# Nanobody design against antirepressor AbbA

Target, AbbA from Chloroflexota: MKKEAKCDVFCLVSDFLASDPTTEELLAFKFTDEMQERLGYLLYQNREAELTCEERHELNDYMRANRMLTKLKIKTELRMRGLPS

Starting nanobody, numbered sequentially: QVQLQESGGGLVQAGGSLRLSCAASGSLTSSNILGWYRQAPGKEREFVAGIFRRGYAIYADSVKGRFTISRDNAKNTVYLQMNSLKPEDTAVYYCAVIYWSIEGFGLRFDEEPTYWGQGTQVTVSS

Folding the sequences together gives this model.
């Protein structure tokens, strides 16, 4: 079973989470420089109302993944400090 | 400190083509867009085209399909291929650097260029 050559943002995030990362690995997770530049392009085109339908979906996926990862990191940091989450 | 030097401007008949070049010297951070603005006599400077380091290109509506932007990162040079030129394209063309940034997991764009070139005149005769 092999998968395709292109892995969308959820594929990358799910692969990472499925690798059973340590707390340190989770807190250090970052989108690659390539993904961040792609996101920058999508955000620019969104401001200019130039997104295609497919690009709109891609941007939404980035935003959802980013929101989920941000929440997960915050909850993880609170657990590390012994604070309620 | 970044310095930008444009070249390739000139006089061309309507329907013709020109290729502008801009060489950047100095240190660019990795989060940059190299681009082109233009200013016609009596008008405000307007965005023409820009290109991310990895080659994602953005264009103003007025030039889509006629202009192509590209960059050569090894030479720190950006190019603007201008085809099907119209008298309305007559302007001084300025090379520019636009930085973008990341704050947390969010991305932000600086809306105004940080560095400008001296400009190169393009004149399209009818």
């Amino acid at each position: 079973m092999k998968k395709e050559a292109k892995c969308d943002v959820f594929c990358l995030v799910s692969d990472f989470l499925a690798s059973d990362p340590t707390t340190e690995e989770l807190l250090a997770f970052k989108f690659t420089d390539e993904m961040q530049e792609r996101l920058g392009y999508l955000l620019y085109q969104n401001r200019e109302a130039e997104l295609t339908c497919e690009e709109r979906h891609e941007l939404n996926d980035y935003m959802r993944a980013n929101r989920m990862l941000t929440k997960l990191k915050i909850k993880t940091e609170l657990r590390m400090r012994g604070l309620p989450s | 400190q970044v310095q930008l030097q444009e070249s390739g401007g000139g006089l061309v008949q309507a329907g013709g083509s020109l290729r502008l070049s801009c060489a950047a010297s100095g240190s660019l951070t990795s989060s940059n867009i190299l681009g082109w603005y233009r200013q016609a006599p009596g008008k405000e400077r307007e965005f023409v085209a820009g290109i991310f380091r990895r080659g994602y290109a953005i264009y103003a509506d007025s030039v889509k399909g006629r202009f192509t932007i590209s960059r050569d990162n090894a030479k720190n040079t950006v190019y603007l291929q201008m085809n099907s030129l119209k008298p309305e394209d007559t302007a001084v063309y300025y090379c520019a650097v636009i930085y973008w940034s990341i704050e947390g997991f969010g991305l932000r764009f600086d809306e105004e260029p940080t560095y400008w070139g001296q400009g190169t005149q393009v004149t399209v005769s009818s």

No binder here was made or tested; all structures and binding effects are predictions.

## Trial 1: F52K/R54Y

In the nanobody's CDR2, F52 rests on target E37, G40 and Y41, while R54 lies against E34 and E37. Predicted affinity decreases sharply, and the starting design remains the template. No reliable pose emerges, but losing both a ring and a positive charge beside glutamates is a plausible cause.

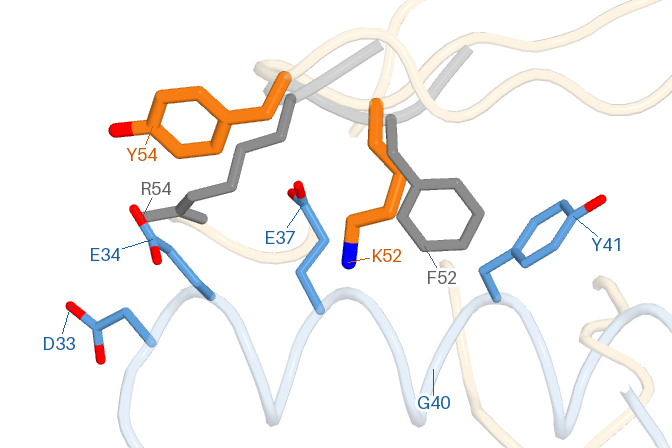
F52K/R54Y overlaid on the starting pose near target E34, E37, G40 and Y41, with old side chains gray, new ones orange and the target blue. The close-ups each come from a single predicted structure, whose polar contacts are dashed; a bond that most other predictions lack is treated as absent in the text.

## Trial 2: G106N/E111D

Neither CDR3 residue touches the target consistently. The pair is predicted to boost binding and becomes the template. N106 only grazes target L43 and D111 finds no steady partner, so contacts leave the gain unexplained.

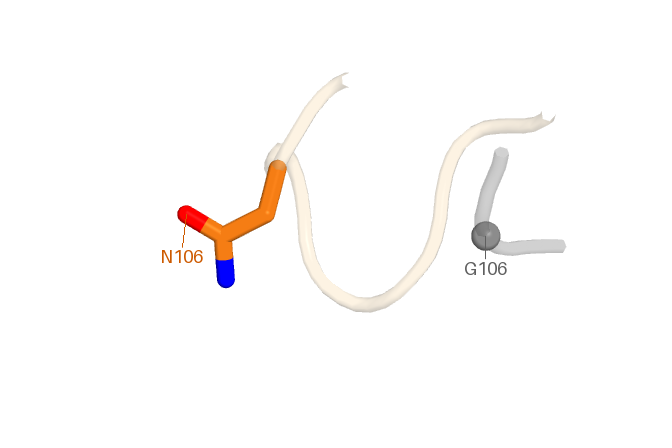
G106N, with no target residue close enough to draw.

## Trial 3: F105G/D110R/D111A

CDR3's F105 covers target L39, Y62, M63 and N66; the aspartates have no stable contacts. The calculation disfavors the set, which is dropped. G105 merely brushes target L43 and M63, suggesting lost hydrophobic packing, though the charge changes may also matter.

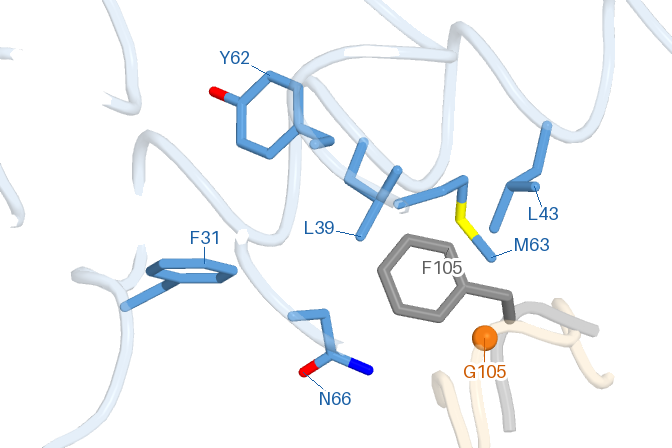
F105G beside target L39, L43, Y62, M63 and N66.

## Trial 4: F52L/F105Y

These binder rings occupy separate patches, F52 around target Y41 and F105 around Y62. Replacing them is predicted to be very damaging, and the template stands. With no trustworthy pose, blame cannot be divided between the lost ring and the added hydroxyl.

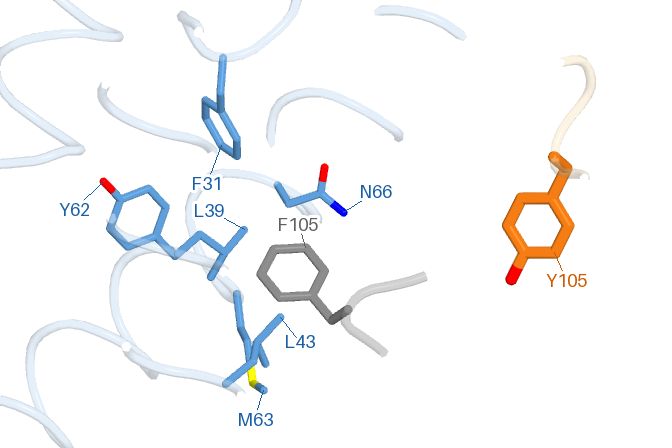
F105Y overlaid on the template pose near target L39, Y62 and M63.

## Trial 5: F52L/R54I/W100F

All three binder residues meet target E37: F52 by packing, R54 also by a salt bridge and a backbone hydrogen bond, and CDR3's W100 while leaning on Q36. Predicted affinity falls steeply, so none is kept. The pose is uncertain, but isoleucine cannot replace arginine's charge pairing.

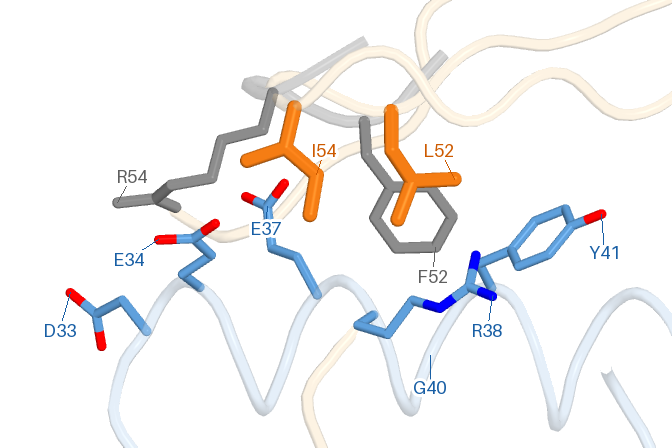
F52L/R54I near target E34, E37, G40 and Y41.

## Trial 6: S31R/W100F/F105P

CDR1's S31 has no steady partner, W100 sits on target Q36 and E37, and F105 covers the Y62 patch. The combination is predicted to be advantageous and becomes the template.

R31 hydrogen-bonds to target Q36, while F100 makes only light contact. P105 packs on target T70, and its backbone and that of G104 hydrogen-bond to N66. Binder L107 takes over target L39 and Y62. Proline may shape the loop for this arrangement, but no mutation is tested alone.

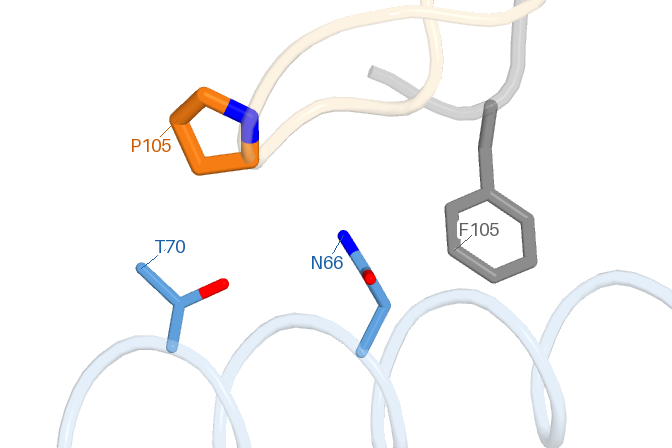
F105P beside target N66 and T70.

## Trial 7: R54Y/Y56N

Binder R54 now forms a salt bridge with target E34, and neighboring Y56 spans E37, R38 and Y41. The calculation strongly disfavors the pair, leaving the template unchanged. Y54 still packs and N56 hydrogen-bonds to target E37 and R38, but the bridge disappears, as do CDR3's backbone bonds to N66. The new polar contacts apparently cannot compensate.

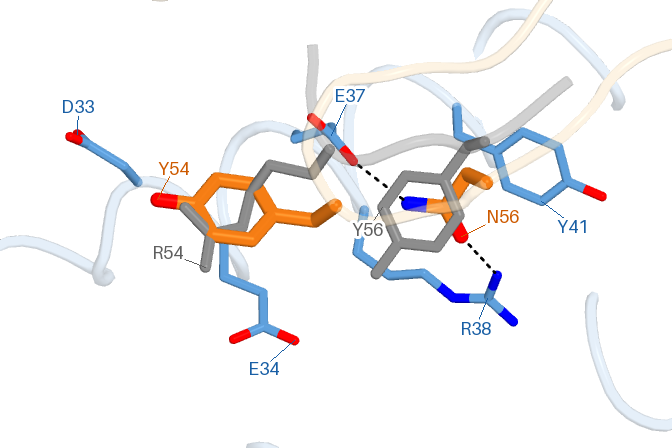
R54Y/Y56N among target D33, E34, E37, R38 and Y41.

## Trial 8: S30G/Y56R/F109I

Binder S30 grazes target E37, Y56 lies on E37, R38 and Y41, and CDR3's F109 covers G40, L43, Y44 and R47. These mutations are predicted to diminish binding greatly and are discarded. No dependable pose results; removing both rings and placing arginine near target R38 are possible causes.

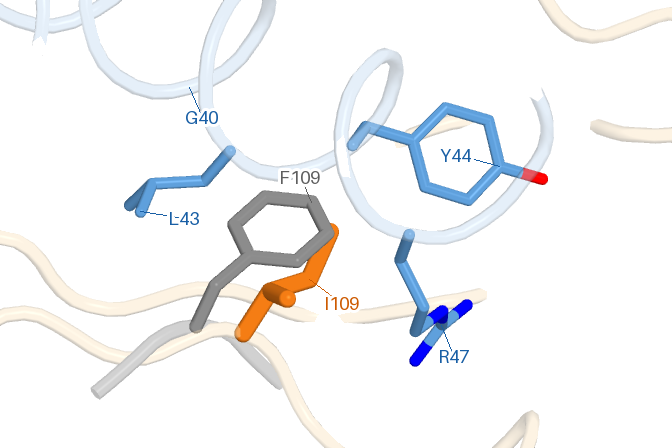
F109I near target G40, L43, Y44 and R47.

## Trial 9: Y99K/T114V

Both CDR3 positions lack lasting target contacts. Predicted affinity increases, and this variant becomes the template. The new residues also stay clear of the target, but binder R31 gains a salt bridge with D33 and packs on Q36. The benefit may be indirect, through loop positioning.

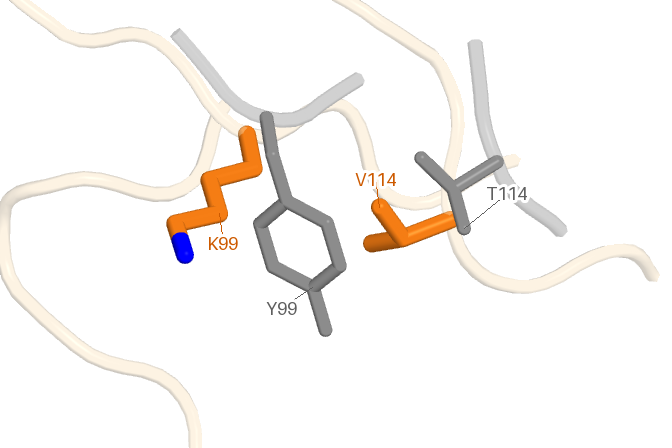
Y99K/T114V, with no target residue close enough to draw.

## Trial 10: F52V/R54L

Binder F52 lies on target G40 and Y41, and R54 pairs with E34. The change is predicted to be highly damaging and is dropped. V52 only skims target E37. L54 preserves the packing and the backbone bond to E37 but not the salt bridge, suggesting that shape alone is insufficient here.

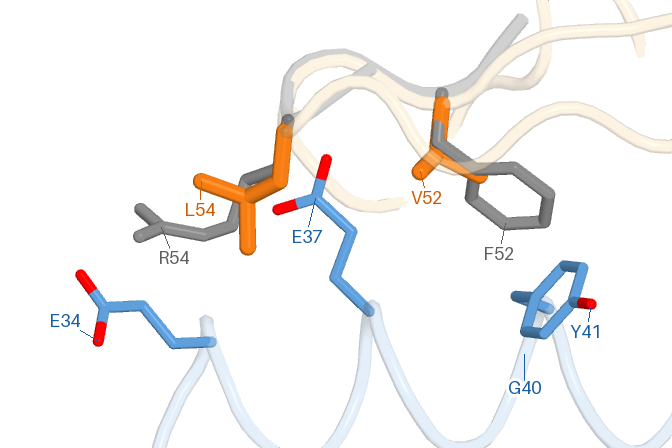
F52V/R54L near target E34, E37, G40 and Y41.

## Trial 11: F100T/P105S/N106D

In this template, F100 packs on target E37 and G40, P105 meets N66 and T70, and N106 hydrogen-bonds to R67. Predicted affinity decreases, so the template stays. S105 keeps proline's contacts, but T100 loses touch and D106 forms no bridge with R67. Binder R31 also loses its bridge to target D33. These losses probably matter more than the serine.

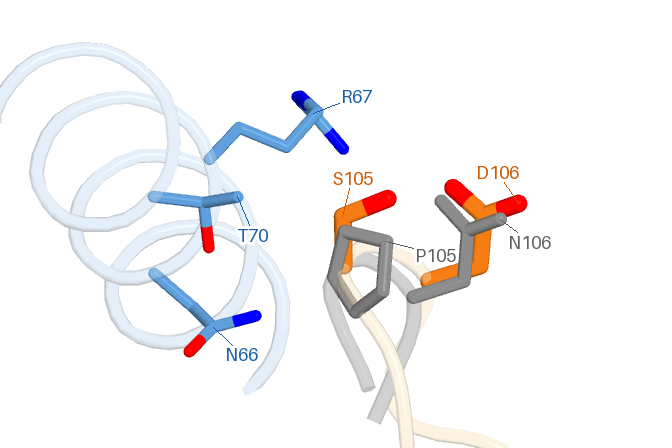
P105S/N106D beside target N66, R67 and T70.

## Trial 12: R53N/I58H/L107K

In CDR2, R53 pairs with target E37 and I58 touches Y41 and Y44; CDR3's L107 covers L39, L43, Y62, M63 and N66. The trio is strongly disfavored by the calculation and set aside. N53 has only a backbone bond to E37, H58 loses Y41, and K107 retains just M63 and N66. Lysine likely suits this hydrophobic patch poorly.

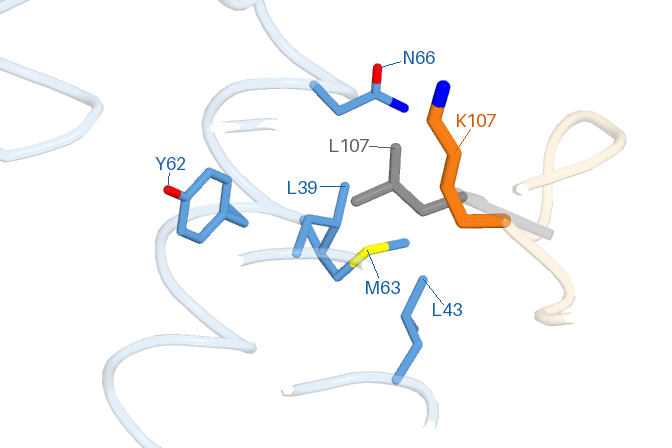
L107K near target L39, L43, Y62, M63 and N66.

## Trial 13: S30I/F52L/N106G

Binder S30 rests on target D33 and E37, F52 on G40 and Y41, and N106 bonds to R67. A large decrease in predicted affinity follows, and the template is retained. I30 keeps serine's partners, but L52 trades G40 and Y41 for E37, and G106 loses the hydrogen bond. A flat ring may fit best over the small target glycine.

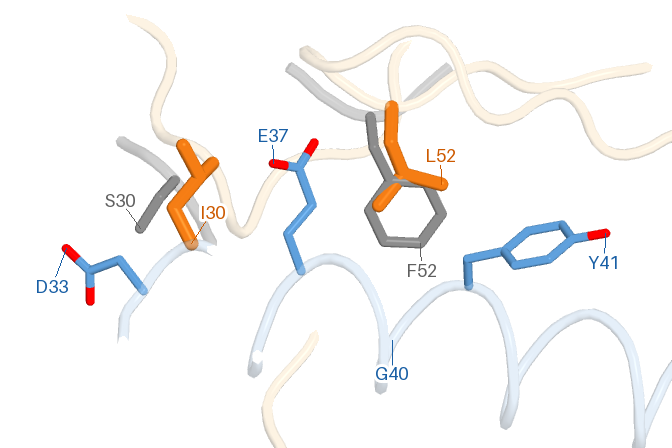
S30I/F52L near target D33, E37, G40 and Y41.

## Trial 14: S30R/G104A

Binder S30 touches target D33 and E37, while G104's backbone bonds to N66. The pair is predicted to diminish binding and is not adopted. R30 gains a salt bridge with D33, but binder R53 loses its bridge to E37, and A104 leaves N66. That backbone bond may depend on glycine's conformational freedom.

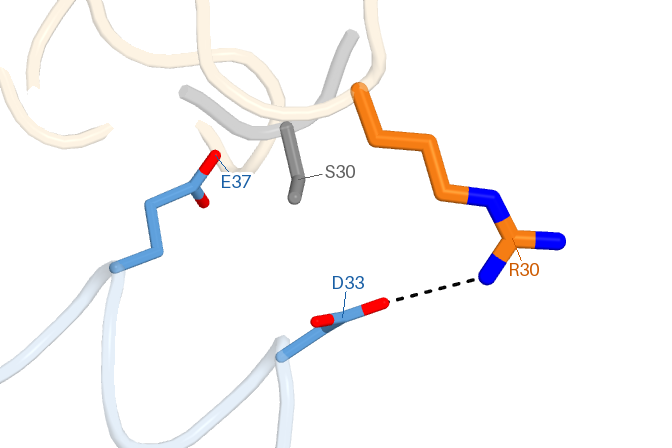
S30R beside target D33 and E37.

## Trial 15: R53S/P105F

Binder R53 forms a salt bridge with target E37, and P105 contacts N66 and T70. Predicted affinity drops substantially; the template holds. The pose shifts, with S53 hydrogen-bonding to E37 and F105 returning to the Y62 patch. CDR3's backbone bonds to N66 vanish and binder L107 loses target L39, so the ring may compete with the leucine.

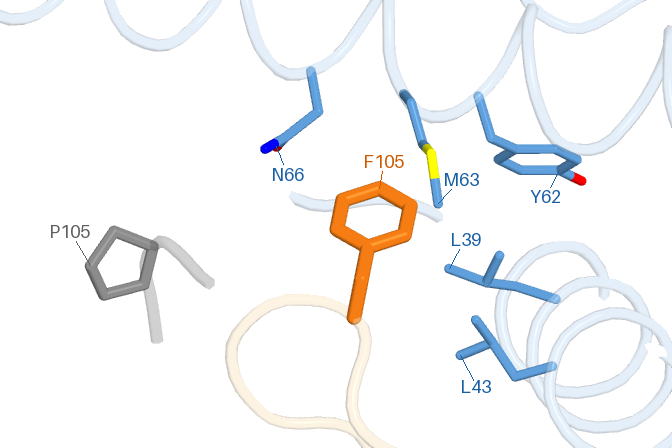
R53S/P105F at position 105, near target L39, L43, Y62, M63 and N66.

## Trial 16: G104R/F109R

Binder G104 bonds to target N66, and F109 lies across G40, L43, Y44 and R47. The calculation heavily disfavors these arginines, and neither is kept. The pose moves and neither finds a steady partner. A positive charge is probably ill suited to a largely nonpolar surface bordered by target R47.

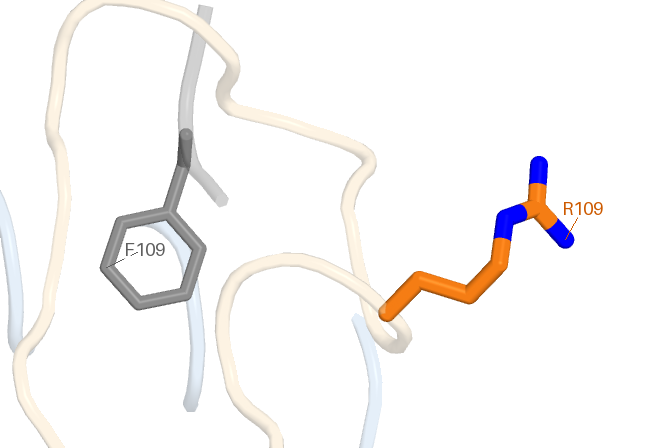
F109R, with no target residue close enough to draw.

## Trial 17: Y56D/P105E

Binder Y56 packs on target E37, R38 and Y41, and P105 on T70, with a backbone bond to N66. The pair is predicted to diminish binding markedly and is dropped. D56 forms a salt bridge with target R38, and E105 with R67. These apparently fail to repay the lost ring packing and backbone bonding.

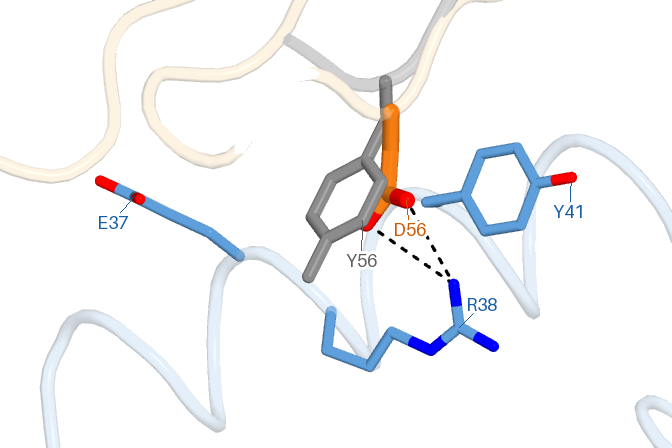
Y56D beside target E37, R38 and Y41.

## What the predictions favor against AbbA

The best design comes from trial 9 and carries S31R/Y99K/W100F/F105P/G106N/E111D/T114V. Its interface is confidently modelled, and its predicted binding is far better than the starting nanobody's.

Final sequence: QVQLQESGGGLVQAGGSLRLSCAASGSLTSRNILGWYRQAPGKEREFVAGIFRRGYAIYADSVKGRFTISRDNAKNTVYLQMNSLKPEDTAVYYCAVIKFSIEGPNLRFDDEPVYWGQGTQVTVSS

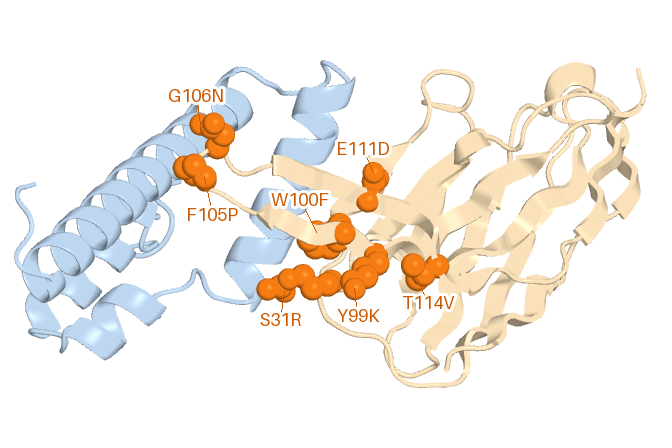
The final complex, with the target pale blue, the binder pale orange and the mutated side chains as orange spheres.

Every trial combines mutations, so single-position preferences are inferences. The predictions favor arginines at binder positions 31, 53 and 54, facing target D33, E37 and E34, respectively. Along the same helix, from target E37 to R47, they favor aromatic rings at binder 52, 56, 100 and 109, supported by I58. Binder L107 and I102 supply nonpolar side chains for target L39 and L43, with L107 also reaching Y62 and M63.

At target N66, the favored CDR3 uses backbone hydrogen bonds from G104 and P105. Binder N106 bonds to target R67, and D111 pairs with R47 in the final model.

The calculations disfavor every variant that replaces binder F52, R53, R54, Y56 or F109, as well as those placing positive charges at 107 or 109. A new salt bridge is not predicted to pay off when established packing or backbone bonds are lost alongside it.